User: The target is Required for excision 1-B domain-containing protein.

Target sequence: MTGEAVRELLQRLRALQSERVETYRLFEEGHRAYLSSAPRYDFPRYRQLVHEVTVAFSGISREVLDIAGRLRDELGRPDLAQHLARLQEREQEKLQLTAQLQLARQQAQEQPEVDTHQQEVQELKHK

Starting nanobody: EVQLVESGGGLVQAGGSLRLSCVASGIKFLPLEMAWYRQPPGNERDWVATIVLGGTDYADSVKGRFTVSRDNAKNTLYLQMNSLEPEDTATYYCWDEKRKIWGQGTLVTVSS

Model: All structures and shifts in binding described here come from computation, not measurement.

User: Numbering each chain sequentially, what does F29H in the binder's CDR1 do?

Model: Predicted affinity is about the same. F29 rests against target Q92, E93 and Q96, and histidine keeps the glutamine contacts while losing E93. A smaller, more polar ring seems adequate on this polar patch, but the starting design remains the reference.

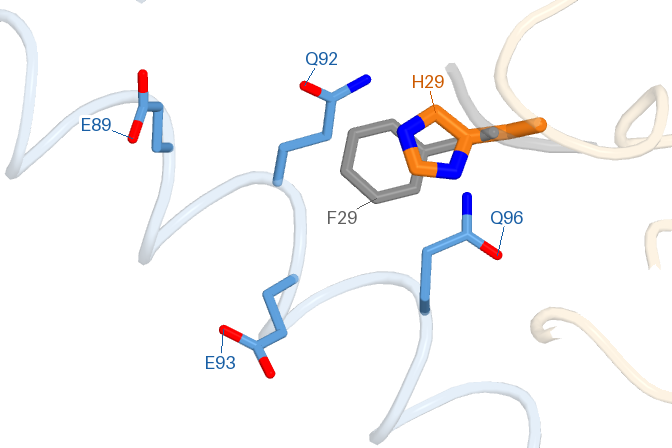
F29H near target E89, Q92, E93 and Q96, with the old side chain gray, the new one orange and target residues blue. The close-ups each come from a single predicted structure, whose polar contacts are dashed; the text goes by what most predictions agree on, which may be fewer bonds.

User: How about T50G with T56G, both in CDR2?

Model: This candidate underperforms in silico. In the reference, binder T50 lies against target F43, and binder T56 has a backbone hydrogen bond with target Y34. The candidate has no reliable pose. The glycines may cost packing and loosen the loop, though their effects cannot be separated.

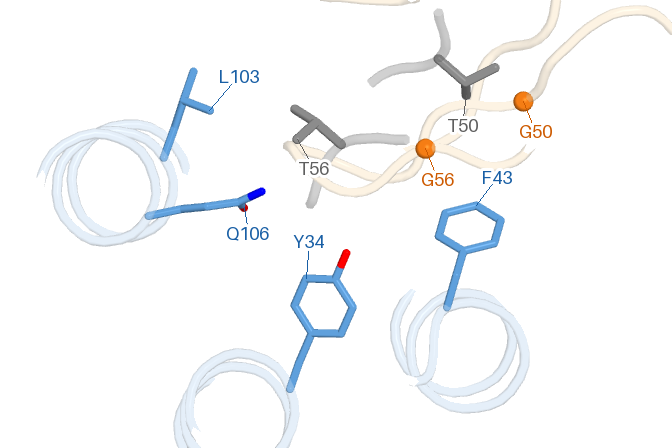
T50G and T56G with target Y34, F43, L103 and Q106.

User: What happens with G55K in CDR2?

Model: It is predicted to bind more weakly. Binder G55 only grazes target Y34, F43, Y46, L103 and Q106. The lysine's placement is uncertain, but a long, charged side chain plausibly suits this largely aromatic neighborhood poorly.

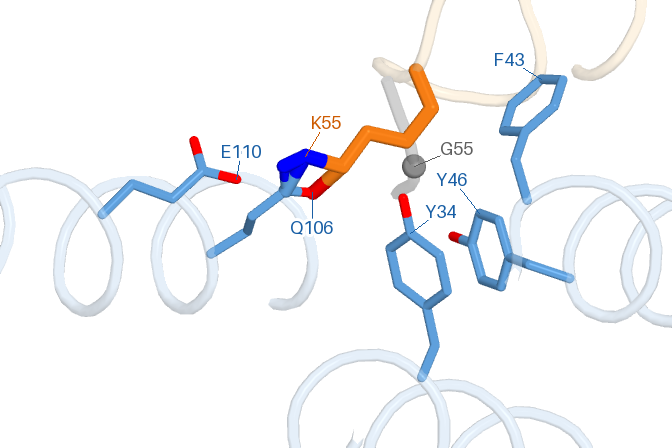
G55K among target Y34, F43, Y46, Q106 and E110.

User: And the CDR2 pair V52P and G54E?

Model: Predicted affinity is far lower. Binder V52 nestles against target F43, R47 and V50, while the backbone of binder G54 hydrogen-bonds to target H31 and Y46. No dependable pose emerges for the candidate. Proline could distort the loop, and glutamate could crowd a close backbone approach.

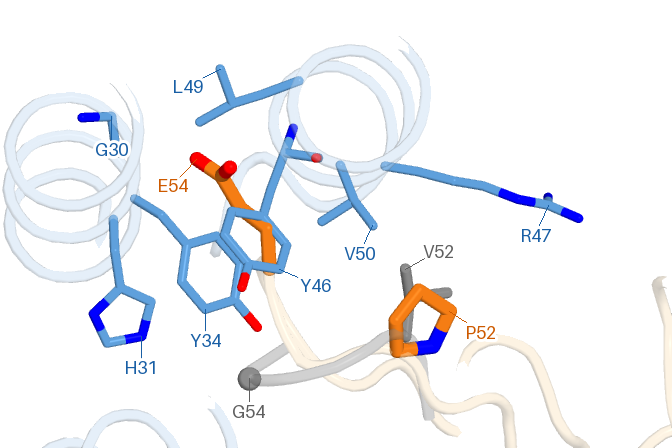
V52P and G54E overlaid on the reference pose, near target H31, Y34, Y46, R47 and V50.

User: What about L53I with G55R, in the same loop?

Model: That candidate is far inferior by the score. Binder L53 contacts a hydrophobic patch of target F27, V50 and A99, and binder G55 skims the nearby aromatic rings. The new contacts are unclear. Isoleucine's branching near the backbone, arginine's bulk and charge, or both may be responsible.

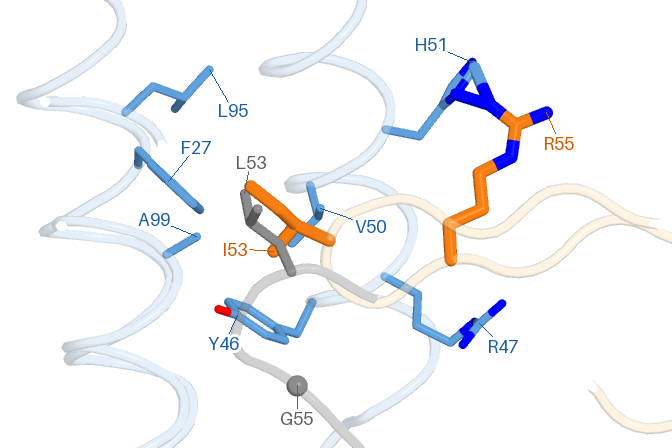
L53I and G55R with target F27, Y46, R47, V50, L95 and A99.

User: How does E97F in CDR3 fare?

Model: It is predicted to bind more tightly and becomes the reference. Both the old glutamate and the new phenylalanine only brush target R47, so the contacts do not explain the gain. An aromatic ring can sit favorably against arginine, but that is only a possibility here.

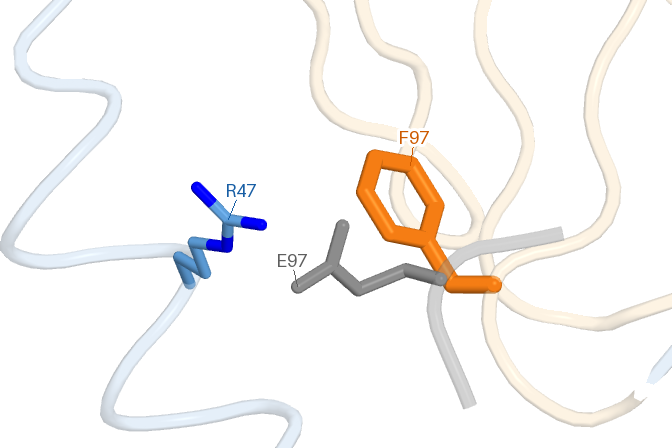
E97F beside target R47.

User: What does the neighboring CDR3 edit, K98D, do?

Model: It is predicted to impair binding. Neither lysine nor aspartate holds a lasting contact with the target, although binder E33 gains packing against target R47. That leaves the loss unexplained; reversing the charge might affect the loop indirectly.

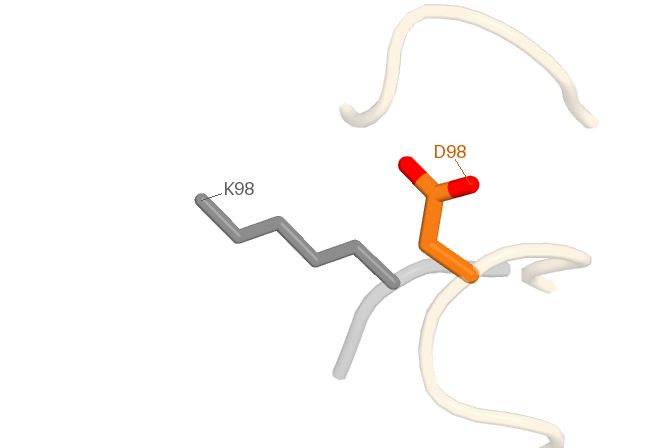
K98D, with no target residue near enough to draw.

User: And I51L together with D57Y in CDR2?

Model: The pair underperforms by a wide margin in silico. In the reference, binder I51 meets target L103 and binder D57 meets target F43. The candidate cannot be placed with confidence, so it is unclear whether the reshaped aliphatic side chain or the bulky new ring is at fault.

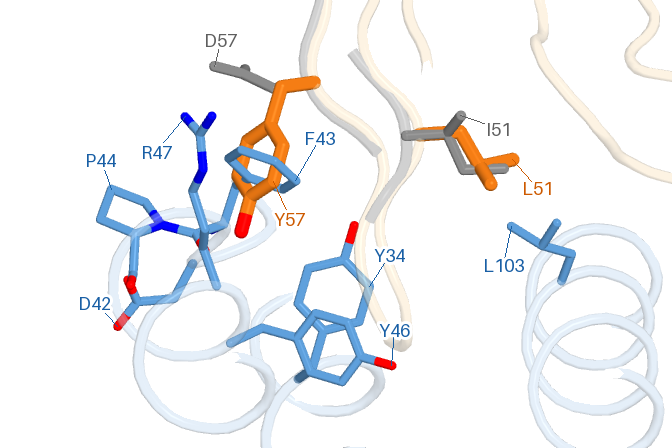
I51L and D57Y superimposed on the reference pose, near target Y34, F43, Y46, R47 and L103.

User: What comes of L30I in CDR1 with L53Y in CDR2?

Model: This candidate outperforms the reference in silico, and both edits are carried forward alongside E97F. Binder position 30 barely reaches target Q96 with either side chain. Y53 keeps leucine's contacts with target F27, V50 and A99 and adds L95. Meanwhile, packing against target Q96 passes from binder N72 to binder L32. Fuller coverage of the hydrophobic patch is a plausible cause, though neither edit is isolated.

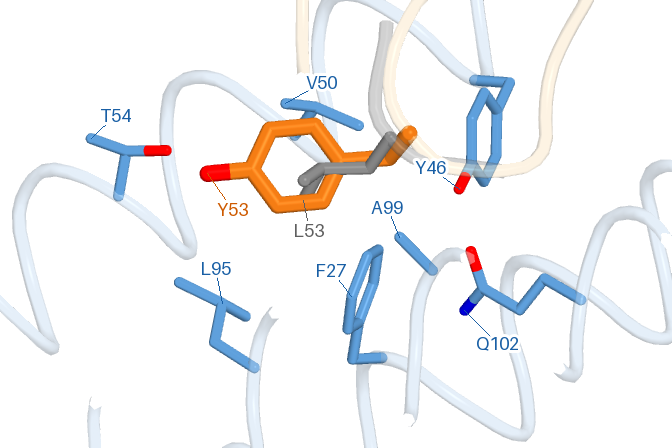
L53Y with target F27, V50, T54, L95 and A99.

User: How about G54L in CDR2?

Model: It is predicted to bind far more weakly. The backbone of binder G54 now hydrogen-bonds to target H31, Y46 and Q102, whereas the leucine candidate finds no convincing pose. This close approach probably leaves little room for a side chain, which also fits the candidate containing G54E.

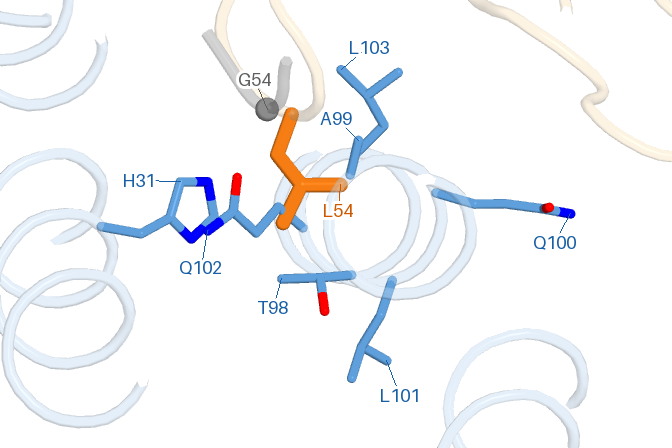
G54L laid onto the reference pose, near target H31, A99, Q102 and L103.

User: What if F29N in CDR1 is combined with K98D in CDR3?

Model: Predicted affinity is much lower. Binder F29 lies against target E93 and Q96 in the reference, binder K98 has no stable partner on the target, and the candidate's pose is unresolved. Losing the ring may matter, but K98D underperforms alone, so F29N cannot take all the blame.

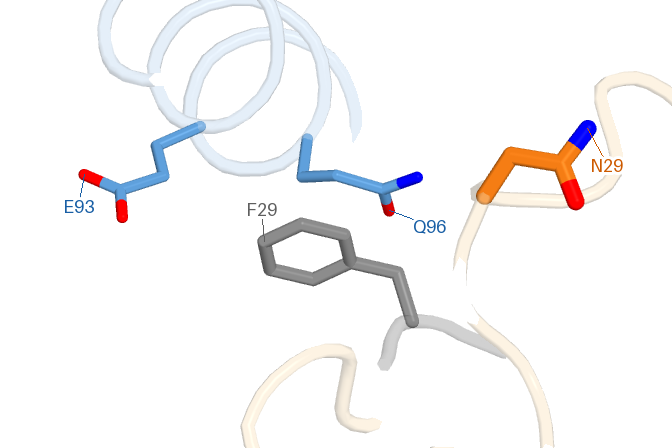
F29N overlaid on the reference pose, beside target E93 and Q96.

User: What does Y53S do in CDR2?

Model: It is predicted to impair binding severely. Binder Y53 spans target F27, V50, L95 and A99, and with serine there is no trustworthy pose. A small, polar side chain presumably leaves that hydrophobic surface uncovered.

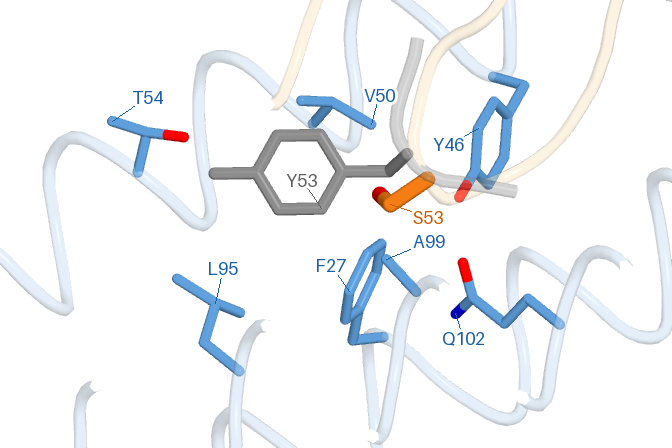
Y53S placed on the reference pose, with target F27, V50, L95 and A99.

User: And T56M, further along CDR2?

Model: It is inferior by the score. The backbone hydrogen bond with target Y34 survives, but threonine's hydrogen bond to target Q106 gives way to methionine packing against target L103 and Q106. The added nonpolar contact apparently does not repay the lost polar one.

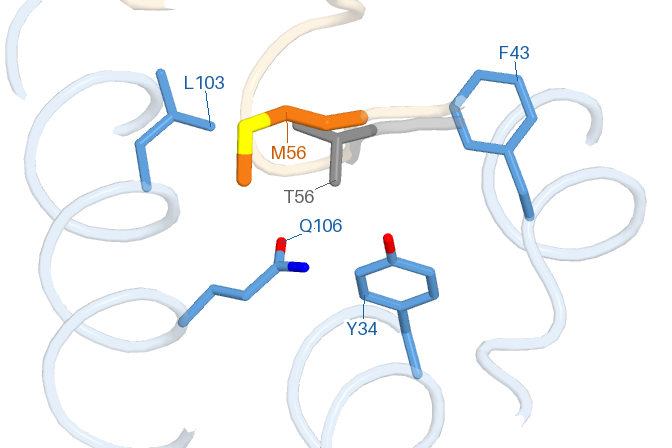
T56M near target Y34, F43, L103 and Q106.

User: How does G55S in CDR2 compare?

Model: It underperforms in silico. Where glycine only skims target Y34, F43 and Y46, serine presses against them and hydrogen-bonds to Y34. However, the backbone bonds from binder G54 to target H31 and from binder T56 to target Y34 disappear, as does the contact of binder framework residue R70 with target L103. The hydroxyl may gain its bond at the expense of the surrounding network.

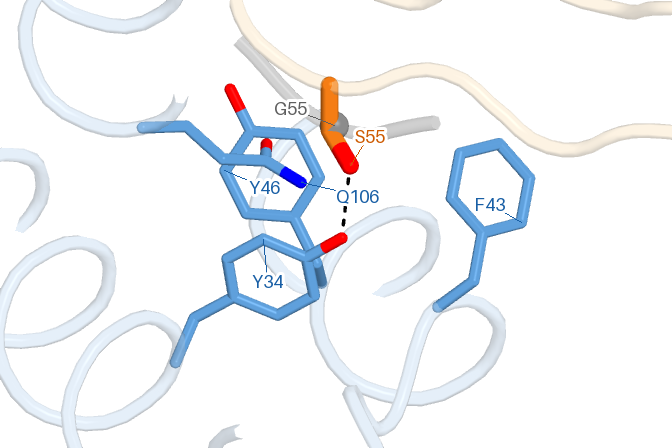
G55S with target Y34, F43, Y46 and Q106.

User: What about pairing G55S with Y53L?

Model: Together they are predicted to bind much more weakly. The reference has binder Y53 on the hydrophobic patch and G55 at the edge of the target's aromatic rings; the candidate's contacts are uncertain. The drop exceeds that of G55S alone, suggesting that tyrosine serves better than leucine in this setting.

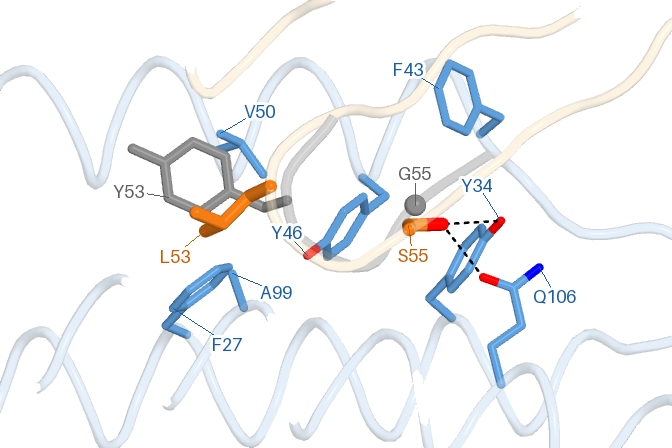
Y53L and G55S among target F27, Y34, F43, Y46, V50 and A99.

User: And G55A in CDR2?

Model: It is predicted to improve binding, and this candidate becomes the reference. Alanine turns glycine's glancing contact with target Y34, F43 and Y46 into packing, although binder R70 and N72 stop packing against target L103 and Q100, respectively. A methyl group seems to fill a small space without serine's competing hydroxyl or lysine's length and charge.

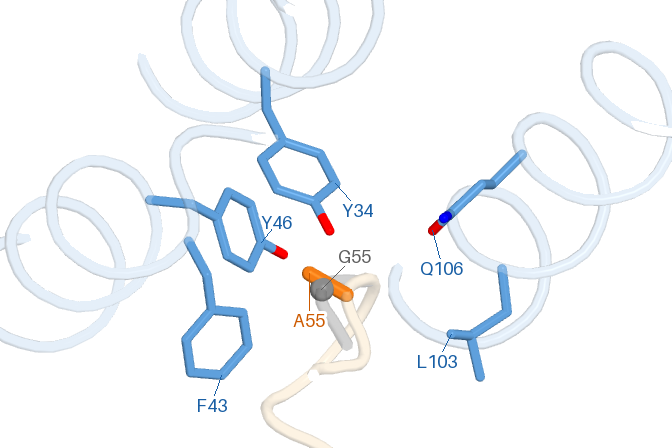
G55A with target Y34, F43, Y46, L103 and Q106.

User: What happens with Y53L and D57L, both in CDR2?

Model: The candidate is far inferior by the score. In the reference, binder Y53 covers its hydrophobic patch and also hydrogen-bonds to target T54, while binder D57 leans on target F43. The new pose is unreliable. Leucine cannot supply tyrosine's hydrogen bond, but replacing the aspartate may contribute too.

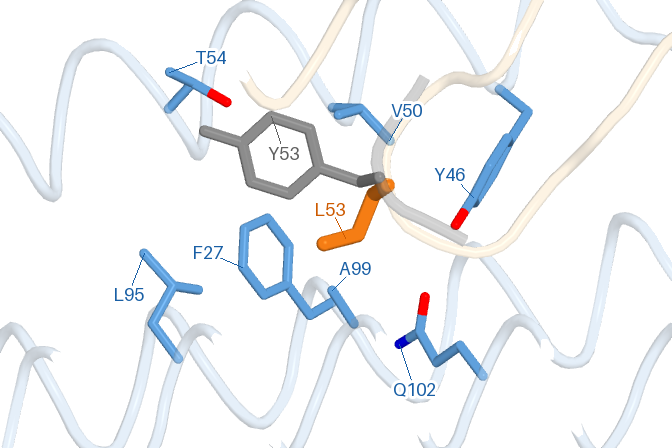
Y53L near target F27, V50, T54, L95 and A99.

User: How does Y53V fare on its own?

Model: Predicted affinity is lower. Valine retains target F27, V50 and A99 but loses L95 and the hydrogen bond to target T54. Binder L32 also parts from target Q96, and binder G54 loses its backbone bond to target Y46, though binder R70 regains target L103. Valine appears hydrophobic enough to do part of the job, unlike serine, but lacks tyrosine's reach.

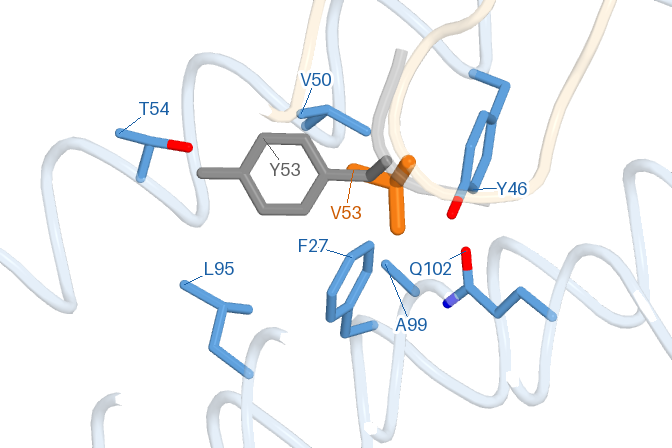
Y53V with target F27, Y46, V50, T54, L95 and A99.

User: Which design comes out best overall?

Model: The one carrying L30I, L53Y, G55A and E97F. It is predicted to bind far more tightly than the start, and its interface is modelled with confidence.

Its sequence: EVQLVESGGGLVQAGGSLRLSCVASGIKFIPLEMAWYRQPPGNERDWVATIVYGATDYADSVKGRFTVSRDNAKNTLYLQMNSLEPEDTATYYCWDFKRKIWGQGTLVTVSS

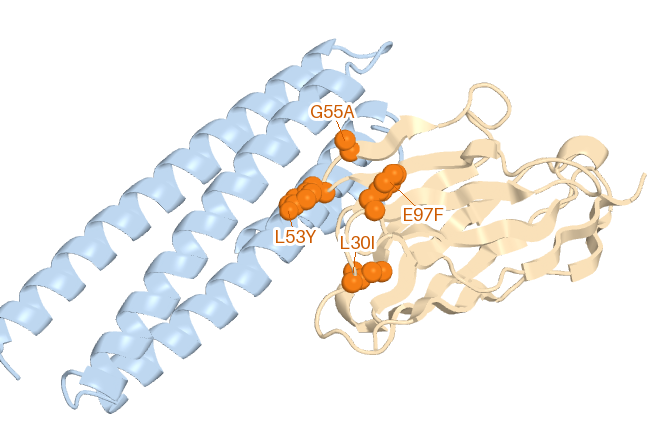
The whole final complex, with the target pale blue, the binder pale orange and side chains that differ from the start as orange spheres.

User: What does this target want from a binder?

Model: The predictions favor a CDR2 fitted closely against the target's helices. At binder position 53 they favor tyrosine, whose ring covers target F27, V50, L95 and A99 while its hydroxyl reaches target T54. Binder position 54 does best as glycine, with its backbone bonded to target Y46 and Q102. Binder position 55 prefers alanine, small and nonpolar, against target Y34, F43 and Y46. Around this core, binder T50, V52 and D57 gather on target F43, although edits there come only in pairs, leaving their individual needs uncertain.

In CDR1, a ring at position 29 suits target Q92 and Q96, binder L32 meets target L95, Q96 and A99, and binder E33 forms a salt bridge with target R47. Phenylalanine is favored over glutamate at binder position 97, and lies against that same arginine in the final model.

Within the binder, the predictions argue against shrinking residue 53, adding bulk at 54, putting a polar or long side chain at 55, exchanging T56 for methionine, or reversing the charge at 98. Extra contacts alone do not ensure higher predicted affinity, particularly when they displace existing hydrogen bonds.